Substitutions in a minibinder against an OmpH family protein

The target was a bacterial outer membrane protein of the OmpH family.

Target sequence: MKTILSLTAAFAFAATGATADTNTFQSIIGDAAKIQRDAQEISMQLKNKQPDFEAVKAKSEALSNDIKELRSDLAAFESTNPNLTGQQKKDWELVKTKAELLLIFSDQKNSLLSDGDVKKNRSMLRAYSDGIAKRAELLQQTAKRLSR

Starting binder sequence: MKYKYKLRIILPAGDGEPPKRVEYEIKDEEEAKEKVREFLRENFPNPDDLDYDEEEFAEAFEVEEGSPQVVAVKLKGSNRFVVISLEKEREDD

The two are predicted to dock like this:
């Protein structure tokens, strides 16, 4: 299978390419998938009659860290891939825009969580969490197009 | 049944400026739109800095009780976002 030989060559190149080569489209897709799962878990917890808000806070912290990891991987990718053109460049700009929206929504959700009225903010917390999950899914779709 | 609406308008931090957040209690969706347009005019005196999609803007105001809306509208002229959230609540609560 010719794909196996290409993968072997990629590993050899990665061994000589240092840290920048570890931030591939697969890393970005994986980061976004983790963000999607974390946001979905938060949304599901908030659907319970008596949500466990400590679990929501803990998962929101994990979500914030997942977004940091995504942004770090995006920065690394951009620094090593400056020559995107045409549709690839358009898709890359969409990935960056979606990642920025993930951060914005997460920051607003976290602000609501630190407000003393978490029970009153339940529906809005779900709205932000669902918005994060949807945008993370779209980011994955866009990143997959780039990897092809 | 009488409803009240909670509107939040957020301008995320940009260009060394801190984020801005305003909240209103208002009577209907039309007042919410007016408050957002006022906020945008006050923060972007040059209208060329706005250039946003009216359809995207309108989504923020399609709200039902128990189903708040959160929309990030891109201001293409300035390459920034405004986040609009609108929540419809029963007055008697």
């Amino acid at each position: 299978m010719k794909t196996i030989l290409s993968l072997t060559a990629a590993f050899a190149f990665a061994a000589t390419g240092a840290t920048a080569d570890t931030n591939t489209f697969q890393s970005i897709i994986g980061d976004a998938a983790k963000i999607q799962r974390d946001a979905q878990e938060i949304s599901m917890q908030l659907k319970n009659k008596q949500p466990d808000f400590e679990a929501v806070k803990a998962k929101s912290e994990a979500l914030s860290n997942d977004i940091k990891e995504l942004r770090s991987d995006l920065a690394a990718f951009e620094s090593t891939n400056p020559n995107l053109t045409g549709q690839q460049k358009k898709d890359w700009e969409l990935v960056k825009t979606k990642a920025e929206l993930l951060l914005i929504f997460s920051d607003q959700k976290n602000s609501l969580l630190s407000d003393g009225d978490v029970k009153k903010n339940r529906s809005m917390l779900r709205a932000y969490s669902d918005g994060i999950a949807k945008r993370a899914e779209l980011l994955q779709q866009t990143a997959k197009r780039l990897s092809r | 049944m009488k409803y009240k609406y909670k509107l939040r308008i957020i301008l995320p931090a940009g260009d060394g400026e801190p984020p801005k957040r305003v909240e209103y209690e208002i009577k209907d969706e039309e007042e919410a739109k007016e408050k957002v347009r006022e906020f945008l005019r006050e923060n972007f005196p040059n209208p060329d800095d706005l250039d946003y999609d009216e359809e995207e803007f309108a989504e923020a105001f399609e709200v039902e009780e128990g189903s708040p809306q959160v929309v990030a509208v891109k201001l293409k002229g300035s390459n920034r976002f405004v986040v609009i959230s609108l929540e419809k609540e029963r007055e008697d609560d």

All structures and binding effects described here were computed, and none was measured.

The first step changed the binder's lysine 74 to leucine, and predicted binding was stronger. On the third strand, Lys74 had only grazed the target's Thr97, and leucine made no lasting contact. The binder shifted, however, bringing its Ala72 against target Leu101 and its Val83 against Phe105, while losing a hydrogen bond to Ser111 and some packing on Met124. The benefit may have come from this closer seating on hydrophobic side chains. This design became the parent, the basis for further substitutions.

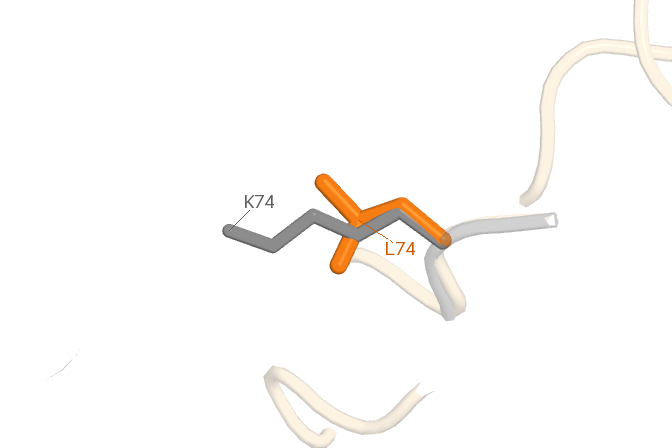
Lysine 74 to leucine, with the old binder laid onto the new pose, the old side chain gray and the new one orange; target residues, blue in the close-ups, are too distant to appear here. These views use one predicted model apiece and draw its polar contacts as dashes; the discussion ignores those that don't recur across predictions.

Next, phenylalanine 81 to leucine was predicted to impair binding. Both side chains reached from the binder's fourth strand to the target's Thr97 and Leu101. Since the partners were unchanged, the smaller leucine perhaps covered them less fully than the flat aromatic ring did.

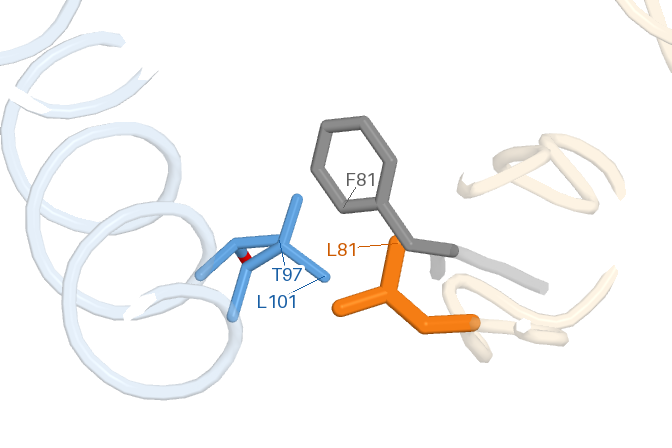
Phenylalanine 81 to leucine, beside target Thr97 and Leu101.

Isoleucine 10 to glutamate, together with valine 70 to leucine, made predicted binding much weaker. Ile10, on the first strand, had rested against the target's Ile104 and Gln108, and glutamate lost both. Leu70, on the third strand, kept valine's contacts with target Phe105, Ala127 and Tyr128 and added a backbone hydrogen bond to Arg135. The binder moved, forming salt bridges to Lys98 and Arg135 but giving up packing on Leu101 and Ile104. The new charge pairs apparently could not replace that hydrophobic contact, although neither substitution could be blamed alone.

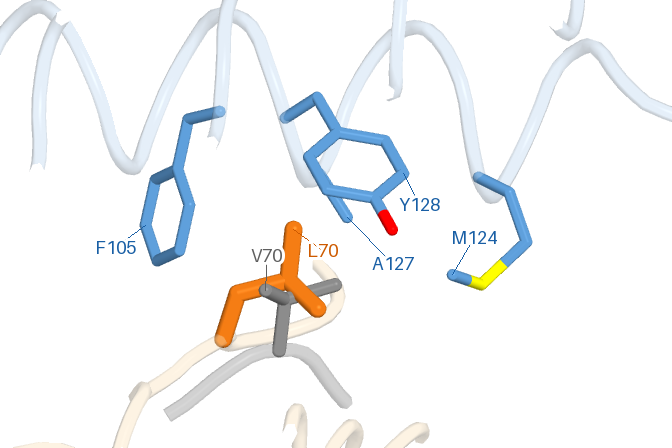
Valine 70 to leucine, with target Phe105, Met124, Ala127 and Tyr128.

The following step combined proline 12 to threonine with valine 70 to lysine and was predicted to be damaging. The binder's loop residue Pro12 had lain against target Glu100 and Ile104, whereas threonine found no steady partner. Lys70 left valine's largely nonpolar site and merely brushed the target's Lys120, and the binder adopted a different pose. Either increase in polarity could have contributed.

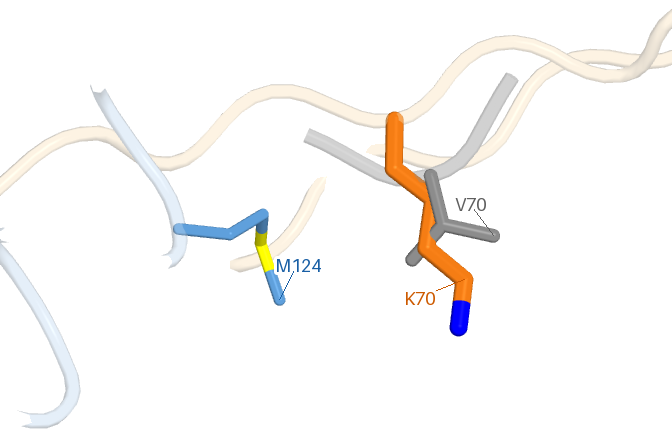
Valine 70 to lysine near target Met124, with the old binder laid onto the new pose.

Valine 70 to isoleucine, made alone, also weakened predicted binding. Isoleucine retained the target's Phe105, Ala127 and Tyr128 and reached Met124 as well, so the contacts did not explain the loss. Possibly valine already filled the available space.

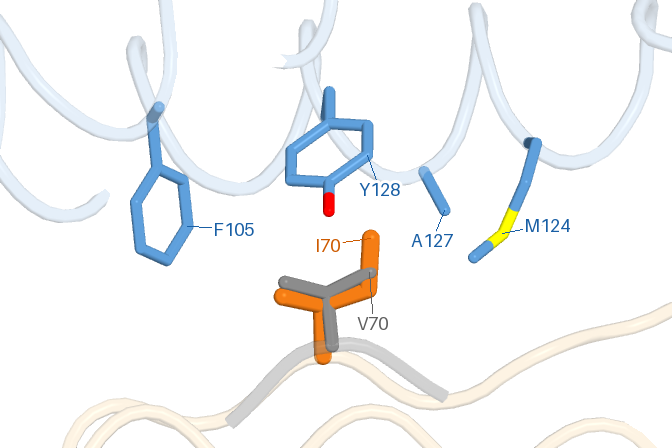
Valine 70 to isoleucine, among target Phe105, Met124, Ala127 and Tyr128.

Changing proline 68 to methionine was predicted to impair binding severely. This loop proline had sat against the target's Ser123 and Met124, and with methionine the binder could not be placed reliably. Proline restricts the backbone while offering a compact nonpolar surface, and a flexible chain may have supplied neither property.

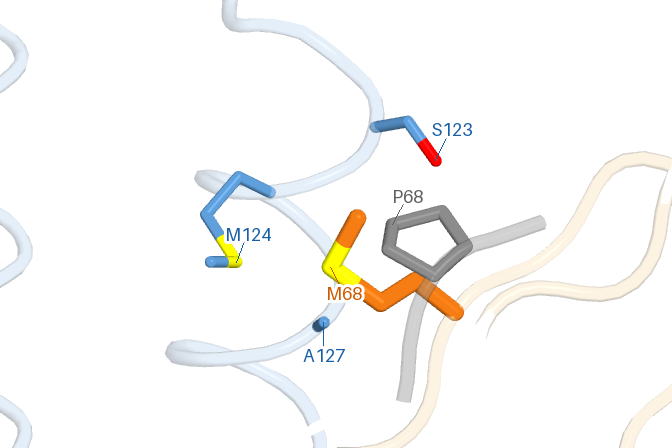
Proline 68 to methionine, near target Ser123, Met124 and Ala127.

With valine 83 to serine, predicted binding fell sharply. Valine, on the fourth strand, had leaned on the target's Phe105. Serine instead formed a hydrogen bond to target Tyr128, and the binder shifted, restoring the bond from its Arg21 to Ser111. These polar gains seemed a poor exchange for covering an aromatic ring.

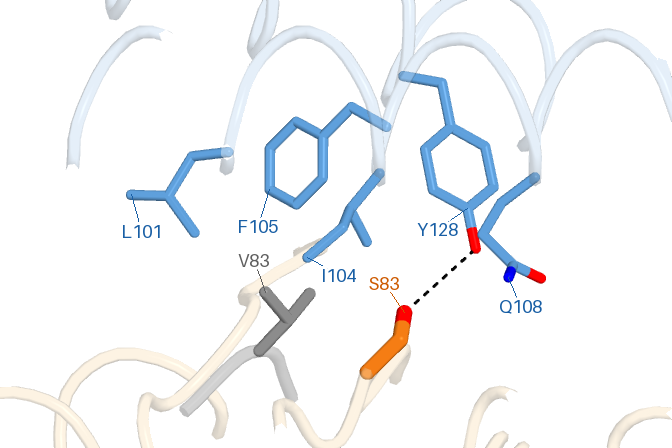
Valine 83 to serine, with target Leu101, Ile104, Phe105, Gln108 and Tyr128.

Glutamate 87 to methionine was predicted to be highly damaging. Farther along the same strand, Glu87 had touched the target's Met124. Methionine might seem a natural partner for that residue, yet no dependable arrangement of the complex emerged, and the original contact did not reveal why.

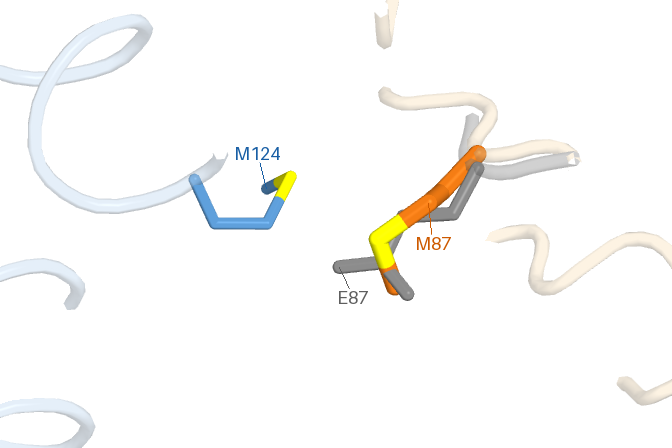
Glutamate 87 to methionine near target Met124, with the variant laid onto the earlier design's pose.

When proline 12 was changed to histidine, predicted binding was weaker. Histidine did not maintain proline's contacts with target Glu100 and Ile104, and a new salt bridge between binder Glu56 and target Arg135 did not compensate. The larger, more polar ring probably suited this spot poorly.

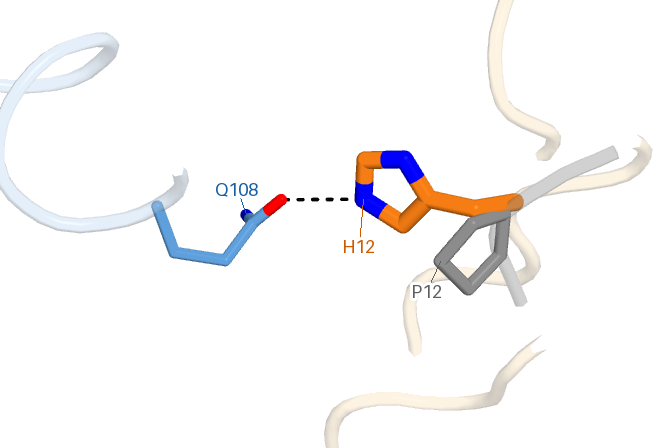
Proline 12 to histidine, with target Gln108 and the old binder laid onto the new pose.

Proline 12 to lysine, paired with proline 68 to lysine, was predicted to impair binding greatly. The prolines had met the target at Glu100 and Ile104 and at Ser123 and Met124, respectively. With long, charged chains in both loops, the binder's position became uncertain, and the two effects could not be separated.

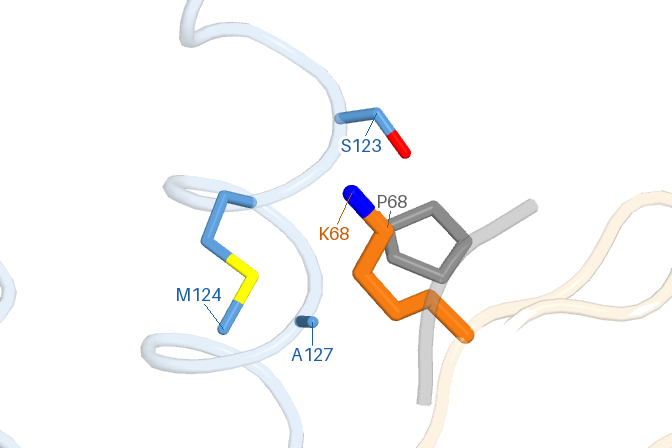
Proline 68 to lysine, near target Ser123, Met124 and Ala127.

Proline 12 to valine was predicted to improve binding. Valine stayed against the target's Glu100, though not Ile104, and the binder's Phe81 gained contact with target Lys98. Unlike threonine, histidine and lysine, valine is both compact and wholly nonpolar, which may have preserved local packing while letting the loop adjust. This variant became the parent.

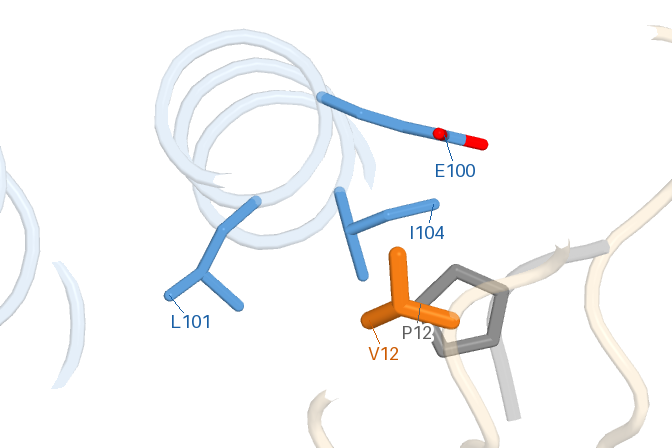
Proline 12 to valine, beside target Glu100, Leu101 and Ile104.

Arginine 8 to lysine and arginine 21 to isoleucine, introduced together, were predicted to be advantageous. On the first strand, Lys8 kept arginine's hydrogen bond to the target's Gln108, while on the second, Ile21 only skimmed Gln108, as its predecessor had. The binder's Val12 now also reached target Ile104. Trimming the bulky arginines may have allowed a closer fit, but neither change was tested alone. Both were carried into the new parent.

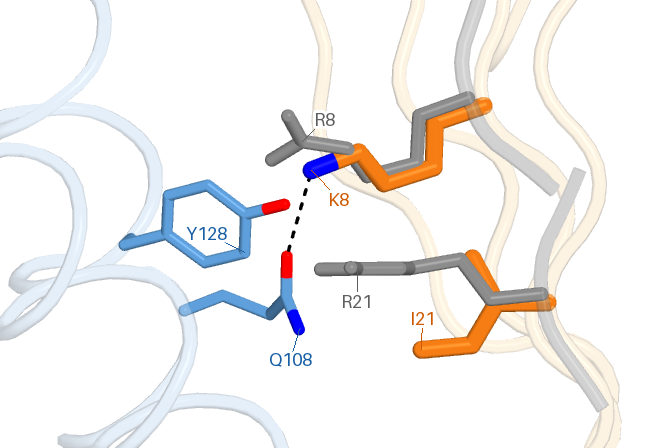
Arginine 8 to lysine and arginine 21 to isoleucine, with target Gln108 and Tyr128.

After proline 19 to arginine, predicted binding was far weaker. The loop proline had covered part of the target's Ile104, and the arginine variant had no trustworthy pose. A long, charged side chain was plausibly a poor match for that hydrophobic surface, and the loop may also have needed proline's stiffness.

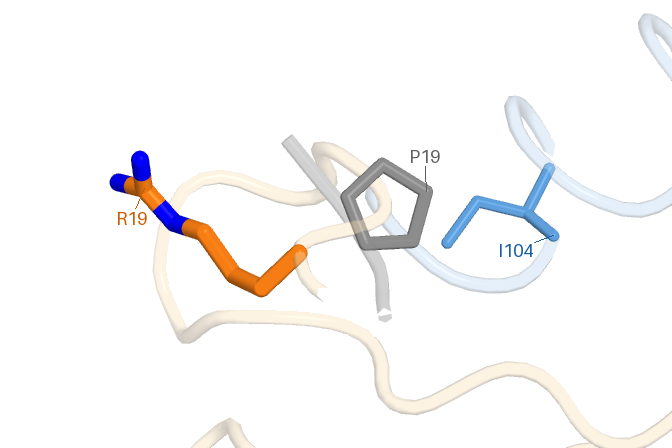
Proline 19 to arginine near target Ile104, with the variant laid onto the earlier design's pose.

Proline 68 to serine with phenylalanine 81 to leucine was predicted to do substantial damage. Pro68 had contacted target Ser123 and Met124, and Phe81 had spanned Thr97, Lys98 and Leu101, but the variant could not be positioned with confidence. Leu81 alone had been unfavorable in an earlier parent, so both substitutions may have contributed.

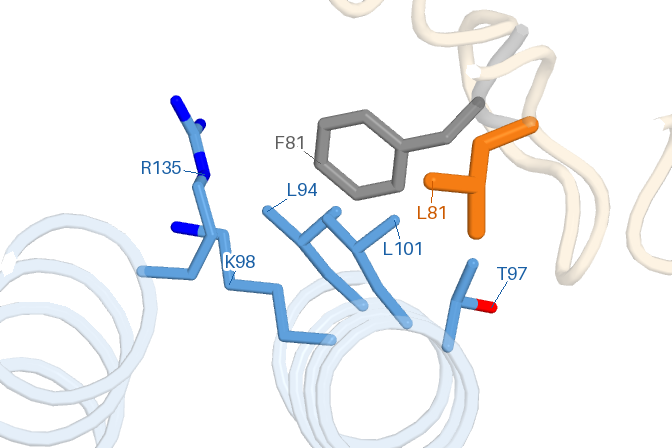
Phenylalanine 81 to leucine, with target Leu94, Thr97, Lys98, Leu101 and Arg135 and the variant laid onto the earlier design's pose.

Valine 70 to arginine, combined with alanine 72 to glutamine, greatly weakened predicted binding. Val70 had nestled among target Phe105, Ala127 and Tyr128, and Ala72 against Leu101, Phe105 and Arg135. No reliable complex was obtained, perhaps because larger polar side chains crowded this close-fitting, mostly nonpolar patch.

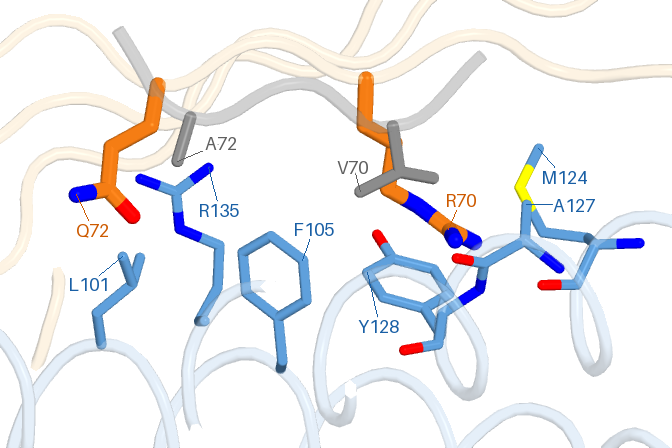
Valine 70 to arginine and alanine 72 to glutamine, with target Leu101, Phe105, Met124, Ala127, Tyr128 and Arg135 and the variant laid onto the earlier design's pose.

Serine 85 to isoleucine was predicted to impair binding strongly. On the fourth strand, serine had only lightly touched the target's Met124 and Tyr128, whereas isoleucine pressed against Tyr128. That contact did not account for the loss, though the extra bulk may have disturbed neighboring packing.

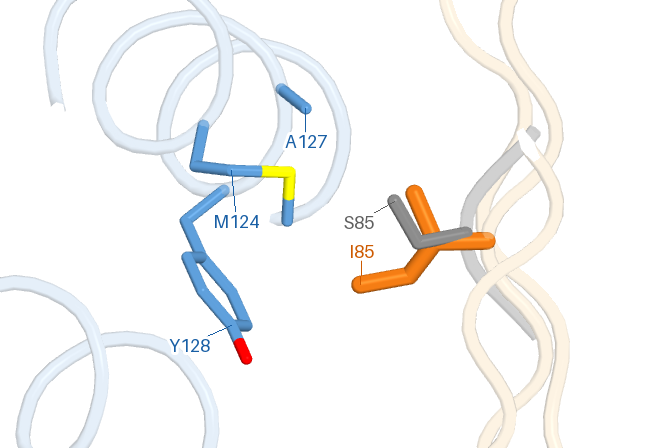
Serine 85 to isoleucine, with target Met124, Ala127 and Tyr128 and the old binder laid onto the new pose.

The best design overall carried Lys8, Val12, Ile21 and Leu74. Its predicted binding was much stronger than that of the starting design, and its interface was modelled with confidence.

Final binder sequence: MKYKYKLKIILVAGDGEPPKIVEYEIKDEEEAKEKVREFLRENFPNPDDLDYDEEEFAEAFEVEEGSPQVVAVLLKGSNRFVVISLEKEREDD

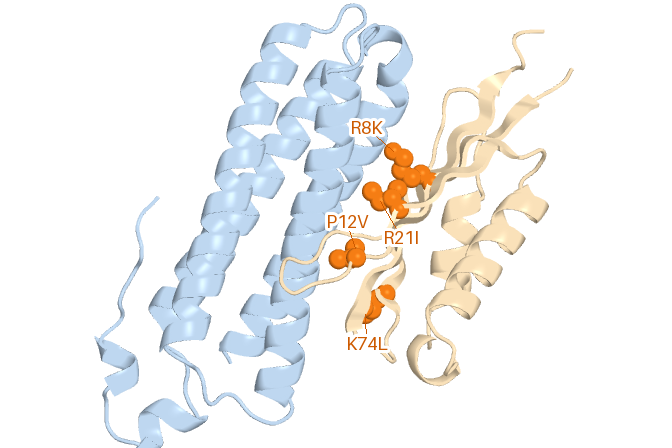
The whole final complex, with the target pale blue, the binder pale orange and the side chains that differ from the start as orange spheres.

Taken together, the predictions favored snug nonpolar coverage of the target's helices around Leu101, Ile104, Phe105 and Tyr128. On the binder's strands, this meant small residues at Val70, Ala72 and Val83, an aromatic ring at Phe81 and a hydrophobic Ile10. In its loops, compact Val12 and Pro19 covered target Ile104, while Pro68 met Ser123 and Met124. Binder Lys8 supplied a hydrogen bond to target Gln108, and Glu87 was preferred over methionine beside Met124. Leucine was favored over lysine at binder position 74, despite making no steady contact.

The predictions argued against adding bulk at binder positions 70 and 85, replacing Pro19 or Pro68 with flexible side chains, and putting polar or charged groups on the hydrophobic patch. Extra salt bridges and hydrogen bonds did not rescue designs that gave up this packing.